# Mutating a nanobody against an ACT domain-containing protein

The target was an ACT domain-containing protein from Cytophagales, and the sequence used may represent a single domain of it.

Target sequence: MNNSVTANEVTPATYRVVGFDRLRFVDDVTNAIPQDDTCRIVGLSFLADGVRVDGRLTVNIPDEGHRMKLDRQLRAIRGIVSVTQIN

Starting nanobody (VHH) sequence: QLQLVESGGGLVQAGGSLRLSCTASGSVNAMGWFRQGPGKEREFVASIRWESGITYYVDSVKGRFTISRDNAKNTLYLQMNSLKSEDTAVYYCAAVVLRGSQYSNHWGKGTRVTVSS

Co-folded model of the target and the binder:
């Protein structure tokens, strides 16, 4: 009935995030995570080579609303090239 | 394989304007401008996602610089207005290209901009 309480079940989402290499790009990625208690970073791995920053962000996301908000916020990061959910 | 050819640099007085161009020899997913001032590391200035036309700027150039593209000419532009001495740098065109799941980066050789006070 209120099995919507399955919000405690967290389905990790992994995003490949690619952007132009600039100061604070990775900071902006972490700040794109909704600032409530429901999203937790599980993995963060980024490499920069002077032109491109390319990496993976894995987040426990409780529902589609949070997923859509995160997707929108990642795509708004200055210098973003691509955001792709890879799982 | 992708060639990027910049032009439009020069000497200009503070408060003046210049337009930089960069022609790409093939398809790109995004392009942007970096710059390297005397004694400084290369820094990002602005970028554009090629298909959508969505643009991004660093705060220091917002309102003064405009990045744009012309799809027919496969050319990226940077309109630089209200130039300051701090804008003195070699400006580099850069492109990011995606083929399948593989990204590749490309640089131009750069074009020099000198802003005199």
């Amino acid at each position: 009935m209120n099995n919507s309480v399955t919000a405690n079940e967290v389905t990790p989402a992994t995003y490949r995030v690619v952007g132009f290499d600039r100061l604070r790009f990775v900071d902006d990625v972490t700040n794109a995570i909704p600032q409530d208690d429901t999203c937790r970073i599980v993995g963060l791995s980024f490499l920069a080579d002077g032109v491109r920053v390319d990496g993976r962000l894995t987040v426990n996301i409780p529902d589609e609303g949070h997923r859509m908000k995160l997707d929108r916020q990642l795509r708004a990061i200055r210098g973003i090239v691509s955001v792709t959910q890879i799982n | 394989q992708l060639q990027l050819v910049e032009s439009g640099g020069g000497l200009v007085q503070a408060g003046g304007s210049l337009r930089l161009s960069c022609t790409a020899s093939g398809s790109v997913n995004a392009m942007g401008w970096f710059r390297q001032g005397p004694g400084k590391e290369r820094e990002f200035v602005a970028s554009i996602r090629w298909e959508s036309g969505i643009t991004y700027y660093v705060d220091s150039v917002k309102g003064r610089f405009t990045i744009s593209r012309d799809n027919a000419k496969n050319t990226l532009y940077l309109q630089m207005n209200s130039l300051k001495s701090e804008d003195t740098a070699v400006y580099y065109c850069a492109a990011v290209v995606l083929r399948g799941s593989q990204y590749s980066n490309h640089w131009g050789k750069g074009t020099r901009v000198t802003v005199s006070s």

The binding site spanned target strands carrying R16, V18, F20, R52, V81 and S82, along with loops carrying D21 and R22, D49 to V51, and R78 to I80. Residues are numbered sequentially along each chain, so nanobody positions do not follow an antibody numbering scheme.

All structures and binding effects here were computed, and none was tested by experiment. Each variant was built from and compared with the reference, meaning the best design up to that point. Mutations always refer to the nanobody.

## V96Q

V96, in the third binding loop (CDR3), lay against target F20 and V81. Applied to this binder, V96Q was predicted to be highly detrimental to binding.

The variant could not be placed reliably on the target. Glutamine probably brought its polar amide into a hydrophobic patch, where it would shed water without finding hydrogen-bond partners. V96 was kept.

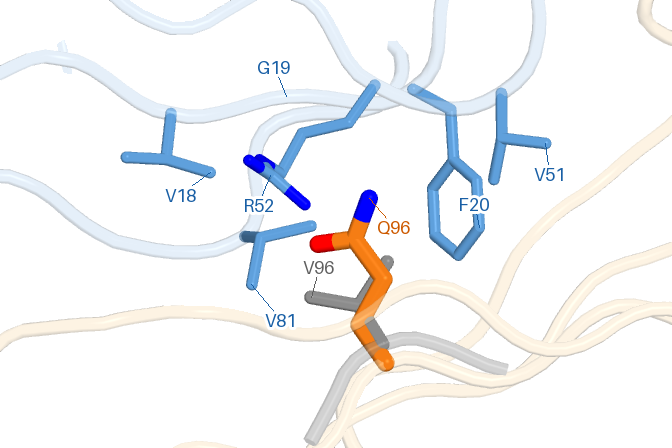
V96Q overlaid on the reference pose near target F20, V51 and V81, with the old side chain gray, the new one orange and target residues blue. Each close-up shows one of several predicted models, with close polar atoms joined by dashes; the text goes by what most predictions agree on, which may be fewer bonds.

## Y103V

Y103, also in CDR3, rested on target R16, V18 and R52 and hydrogen-bonded to target S82. The Y103V variant's predicted engagement with the target remained about steady.

Valine gave up target R16 and S82, but still touched V18 and R52 and formed a backbone hydrogen bond to R52. This suggested that a smaller hydrophobic residue could stand in for the aromatic ring. With no clear gain, the reference kept Y103.

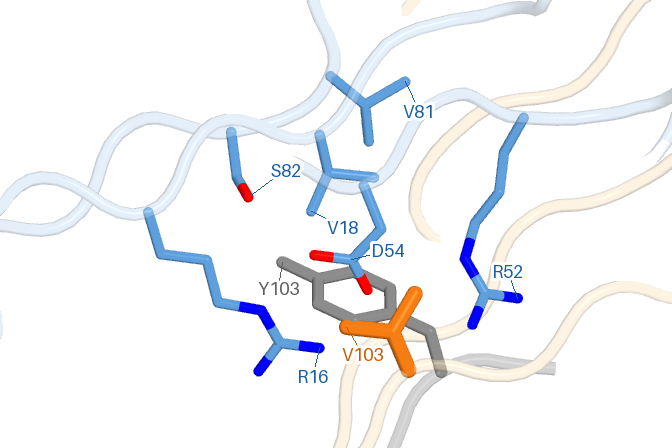
Y103V beside target R16, V18, R52 and S82.

## N105Y

N105, near the end of CDR3, hydrogen-bonded to target D49 and R52 and sat against target V51 and R52. The takeaway for N105Y was that predicted binding deteriorated sharply.

No dependable binding arrangement emerged. Tyrosine was probably too large to fit beside this target loop while reproducing the hydrogen bonds of a short amide. The mutation was dropped.

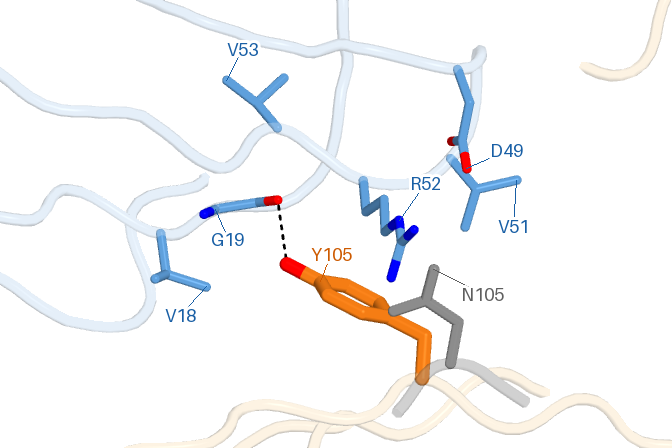
N105Y beside target D49, V51 and R52.

## V96Y

This mutation put an aromatic ring where V96 met target F20 and V81. With V96Y introduced, the computed verdict for binding was severe impairment.

The nanobody's position on the target became uncertain. Tyrosine can pair well with phenylalanine when there is room, but this space seemed to suit a compact, nonpolar side chain. Valine stayed.

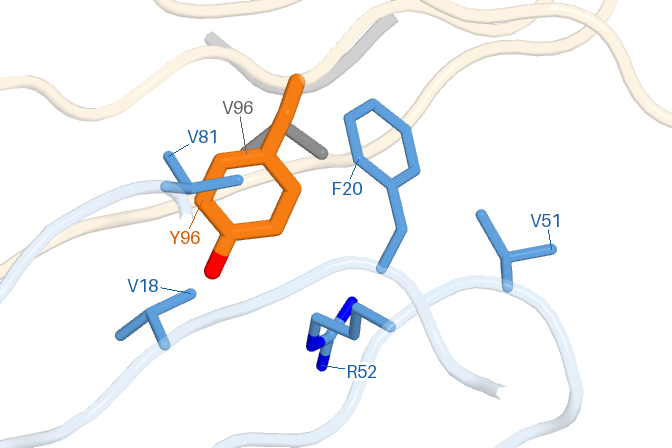
V96Y near target F20, R52 and V81.

## A30V/S47Y/R49W

A30 in CDR1 touched target F20 and V81, and S47, at the edge of CDR2, also met F20. R49 in CDR2 lay against target I80, close to the like charge of target R75. Together, A30V/S47Y/R49W was predicted to be very damaging to binding.

The model gave no trustworthy set of new contacts. All three side chains grew, so crowding around target F20 may have outweighed any relief from charge repulsion. No single mutation could be blamed, and none was carried forward.

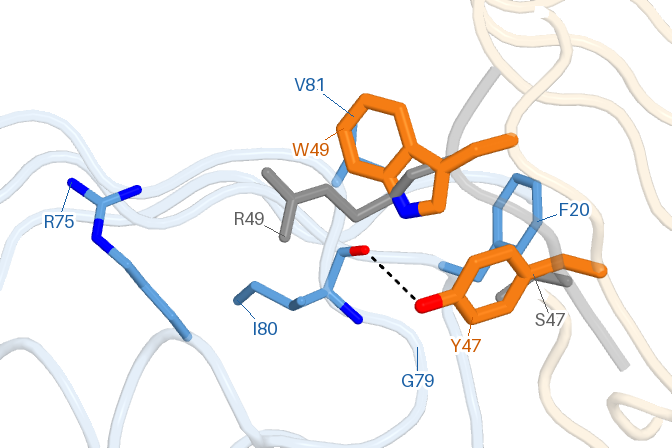
S47Y and R49W near target F20, R75, I80 and V81.

## Y56L

Y56, just past CDR2, lay along target I77, R78, G79 and I80 and hydrogen-bonded to the backbone of target R75. The Y56L variant's modelled engagement with the target faded.

Its placement was too uncertain to read contacts from. Leucine has no hydroxyl, so it plausibly lacked a way to satisfy the exposed backbone in this part of the target. The reference was unchanged.

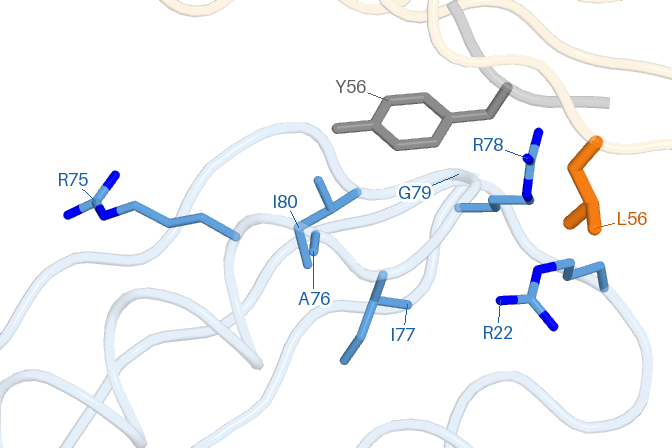
Y56L beside the target stretch from R75 to I80.

## Y56S

The same tyrosine, with its contacts along target I77 to I80 and its bond to the R75 backbone, was changed to serine. For Y56S, the takeaway was that predicted binding improved.

Serine touched target R78 and hydrogen-bonded to the backbone of target G79. Read alongside the leucine result, this suggested that a hydrogen bond to the target backbone mattered more here than hydrophobic bulk. The Y56S variant became the reference.

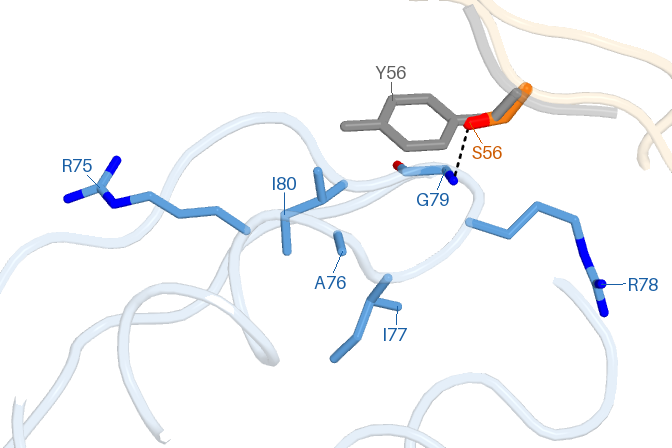
Y56S beside target R75, R78, G79 and I80.

## N105S

Serine next replaced N105, whose amide bonded to target D49 and R52 while the residue leaned on target V51 and R52. With N105S introduced, the computed verdict for binding was a large improvement.

Serine preserved the hydrogen bonds and the contact with target V51. Elsewhere, nanobody A94 now reached V51, while nanobody S101 lost its backbone hydrogen bond to target R16. The shorter side chain probably let the target loop settle closer without sacrificing its polar partners. N105S joined Y56S in the reference.

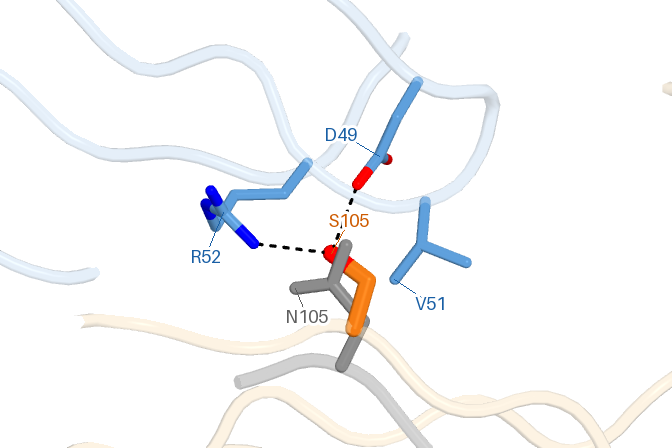
N105S with target D49, V51 and R52.

## V96L/S101T/S105L

In this reference, V96 contacted target F20 and R52, and S101 in CDR3 only grazed target R16. S105 bonded to target D49 and R52 and touched V51. Applied to this binder, V96L/S101T/S105L was predicted to be strongly detrimental to binding.

L96 met target F20, R52 and V81, and T101 made a backbone hydrogen bond to target R16. L105 still touched target V51 but made none of serine's hydrogen bonds. Among other shifts, nanobody A94 lost target V51 and nanobody W107 lost target G50. Removing a polar partner from two charged target residues was a plausible cost, although the mutations were not tested separately. All three were discarded.

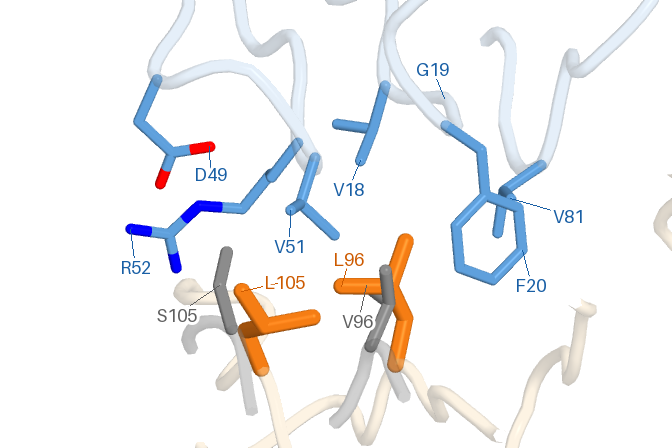
V96L and S105L among target F20, D49, V51, R52 and V81.

## M31I

M31, at the end of CDR1, made only glancing contact with target F20. The M31I variant's engagement with the target was predicted to stay about the same.

Isoleucine brushed F20 just as lightly. Exchanging one hydrophobic residue for another at the margin of the interface apparently changed little, and the reference retained M31.

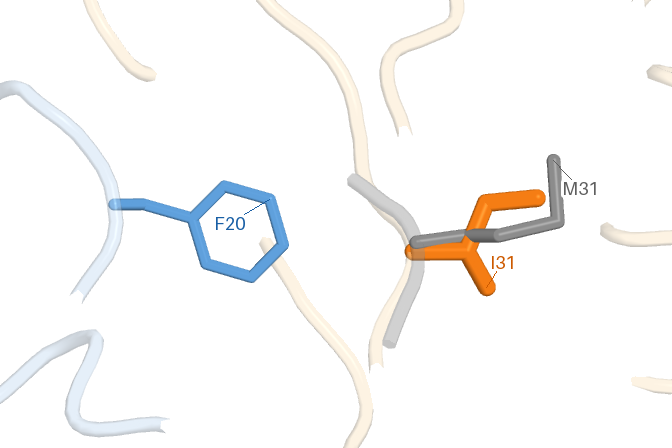
M31I near target F20.

## S56Y/Y103V/S105D

S56 touched target R78 and bonded to the G79 backbone. Y103 lay on target R16, V18 and R52, with a backbone hydrogen bond to R52, and S105 bonded to target D49 and R52 beside V51. The takeaway for S56Y/Y103V/S105D was that modelled binding deteriorated.

Y56 covered target I77 to I80 without a hydrogen bond, and V103 touched target V18 and R52. D105 formed a salt bridge with target R52 but sat near the negative charge of target D49, and nanobody A94 lost target V51. That repulsion and the reversal of the favorable Y56S could both have contributed, so a new salt bridge was no guarantee of a better design. The reference stood.

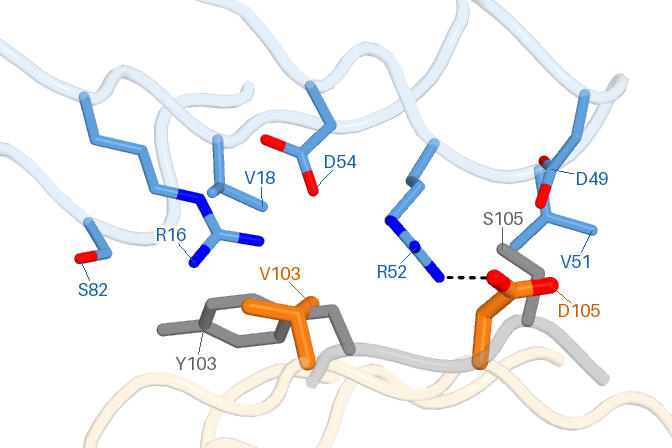
Y103V and S105D near target R16, V18, D49 and R52.

## A94W

A94, at the base of CDR3, held its methyl group against target V51. With A94W introduced, the predicted verdict for binding was major impairment.

No reliable complex was obtained. The large indole probably could not fit where alanine had allowed a close approach to the target loop. A94 was retained.

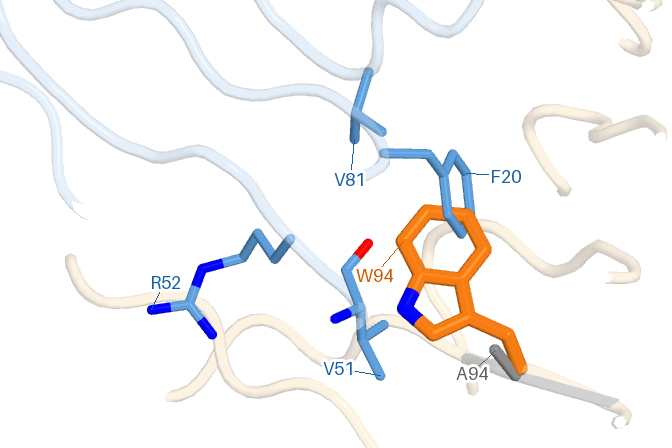
A94W overlaid on the reference pose near target F20, V51, R52 and V81.

## S104W

S104 in CDR3 only skimmed target R52. In this binder, S104W was predicted to be highly detrimental to binding.

Tryptophan made no consistent contact with the target, so the contacts did not explain the size of the loss. An effect on the shape of CDR3 was one possibility. The mutation was not kept.

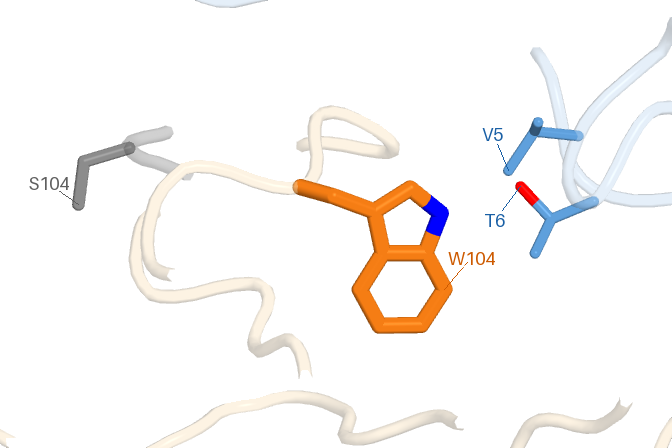
S104W with target V5 and T6, the reference nanobody overlaid on the variant's pose.

## M31I/R49L/L98I

M31 lightly brushed target F20, R49 lay against target I80 and V81, and L98 in CDR3 had no lasting target contact. The M31I/R49L/L98I variant's predicted engagement with the target intensified.

I31 remained at the fringe of target F20, L49 rested on target V81, and I98 just reached target V81 and S82. Nanobody S101 regained its backbone hydrogen bond to target R16. Leucine may have suited the hydrophobic surface better than arginine, which had been close to target R75 in the starting design. However, only M31I had been tried alone, with little effect, so the gain belonged to the combination. All three mutations entered the reference.

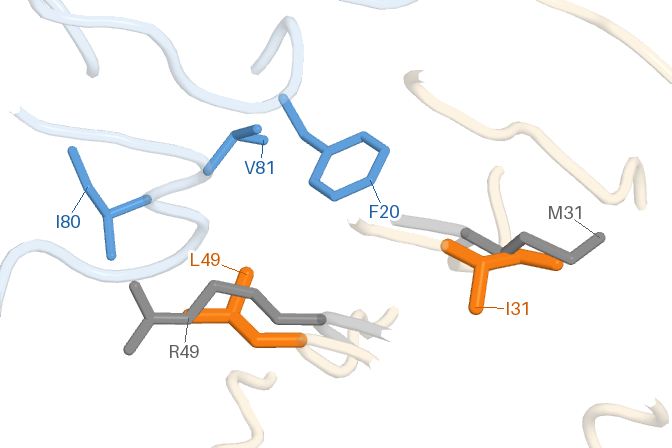
R49L and M31I near target F20, I80 and V81.

## S104E

Glutamate replaced S104, which was still only just in contact with target R52. For S104E, the takeaway was that computed binding held roughly steady.

Glutamate also merely grazed R52 and formed no salt bridge. The opposite charges were probably too exposed or too poorly aligned to add much. S104 stayed.

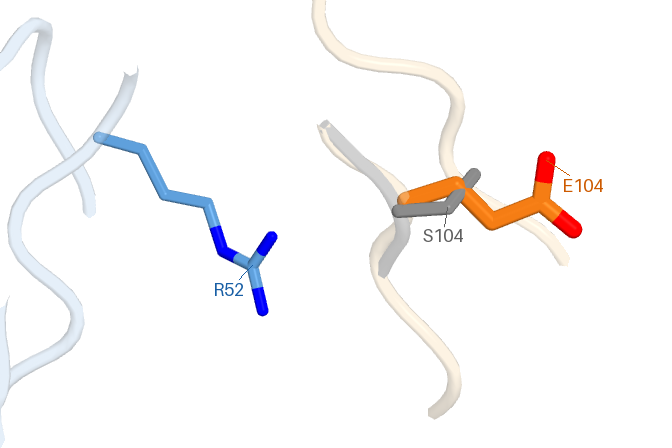
S104E near target R52.

## Y103K

Y103 now lay on target R16 and V18, with a hydrogen bond to target S82 and a backbone hydrogen bond to target R52. With Y103K introduced, the expected verdict for binding was impairment.

Lysine kept the contacts with target R16, V18 and R52 but lost the bond to S82 and placed a positive charge beside R16. Nanobody S101 also lost its bond to that arginine. Since valine had earlier given up the S82 bond at little cost, repulsion was the likelier explanation. Y103 was kept.

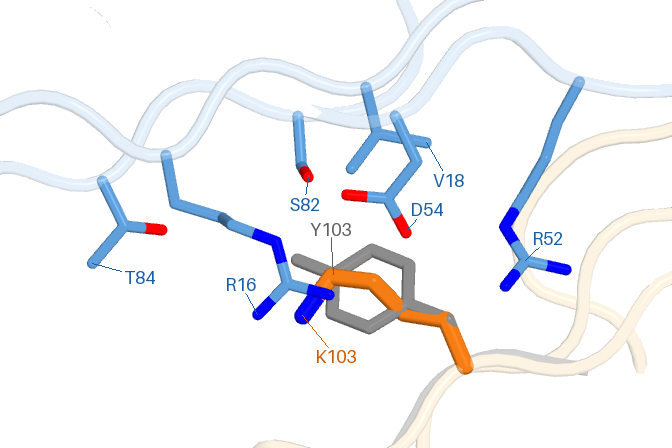
Y103K beside target R16, V18, R52 and S82.

## The final design: M31I/R49L/Y56S/L98I/N105S

The best design overall carried these five mutations. It was predicted to bind far better than the starting nanobody, and its interface was modelled with confidence.

Final sequence: QLQLVESGGGLVQAGGSLRLSCTASGSVNAIGWFRQGPGKEREFVASILWESGITSYVDSVKGRFTISRDNAKNTLYLQMNSLKSEDTAVYYCAAVVIRGSQYSSHWGKGTRVTVSS

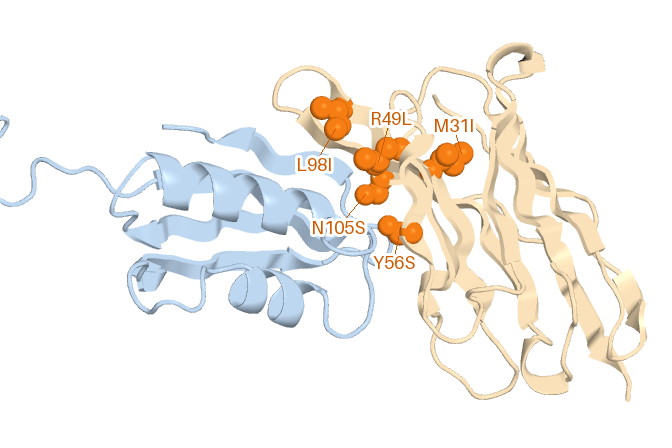
The final complex, with the target pale blue, the nanobody pale orange and the side chains of M31I/R49L/Y56S/L98I/N105S as orange spheres.

## What this target wants from a binder

The predictions favored a closely fitted, largely hydrophobic center over target F20, V51 and V81. Nanobody A30, F34, F44, S47 and V96 surrounded target F20, while nanobody A94 and W107 met target V51. Alanine suited position 94, and compact, nonpolar valine suited position 96. Leucine at 49, against target V81, was favored as part of a combination with I31 and I98.

Around that center, the models preferred small hydrogen-bonding side chains: serine at 105 for target D49 and R52, and serine at 56 for the backbone of target G79. Position 103 accepted tyrosine or valine over target V18. Nanobody D59 formed a salt bridge with target R78, although its importance was not tested.

The predictions argued against glutamine or tyrosine at 96, large aromatic residues at 94, 104 or 105, and enlarging 30, 47 and 49 together. They also disfavored leucine at 56, a positive charge at 103 beside target R16, and combinations that put leucine or aspartate at 105, next to target D49.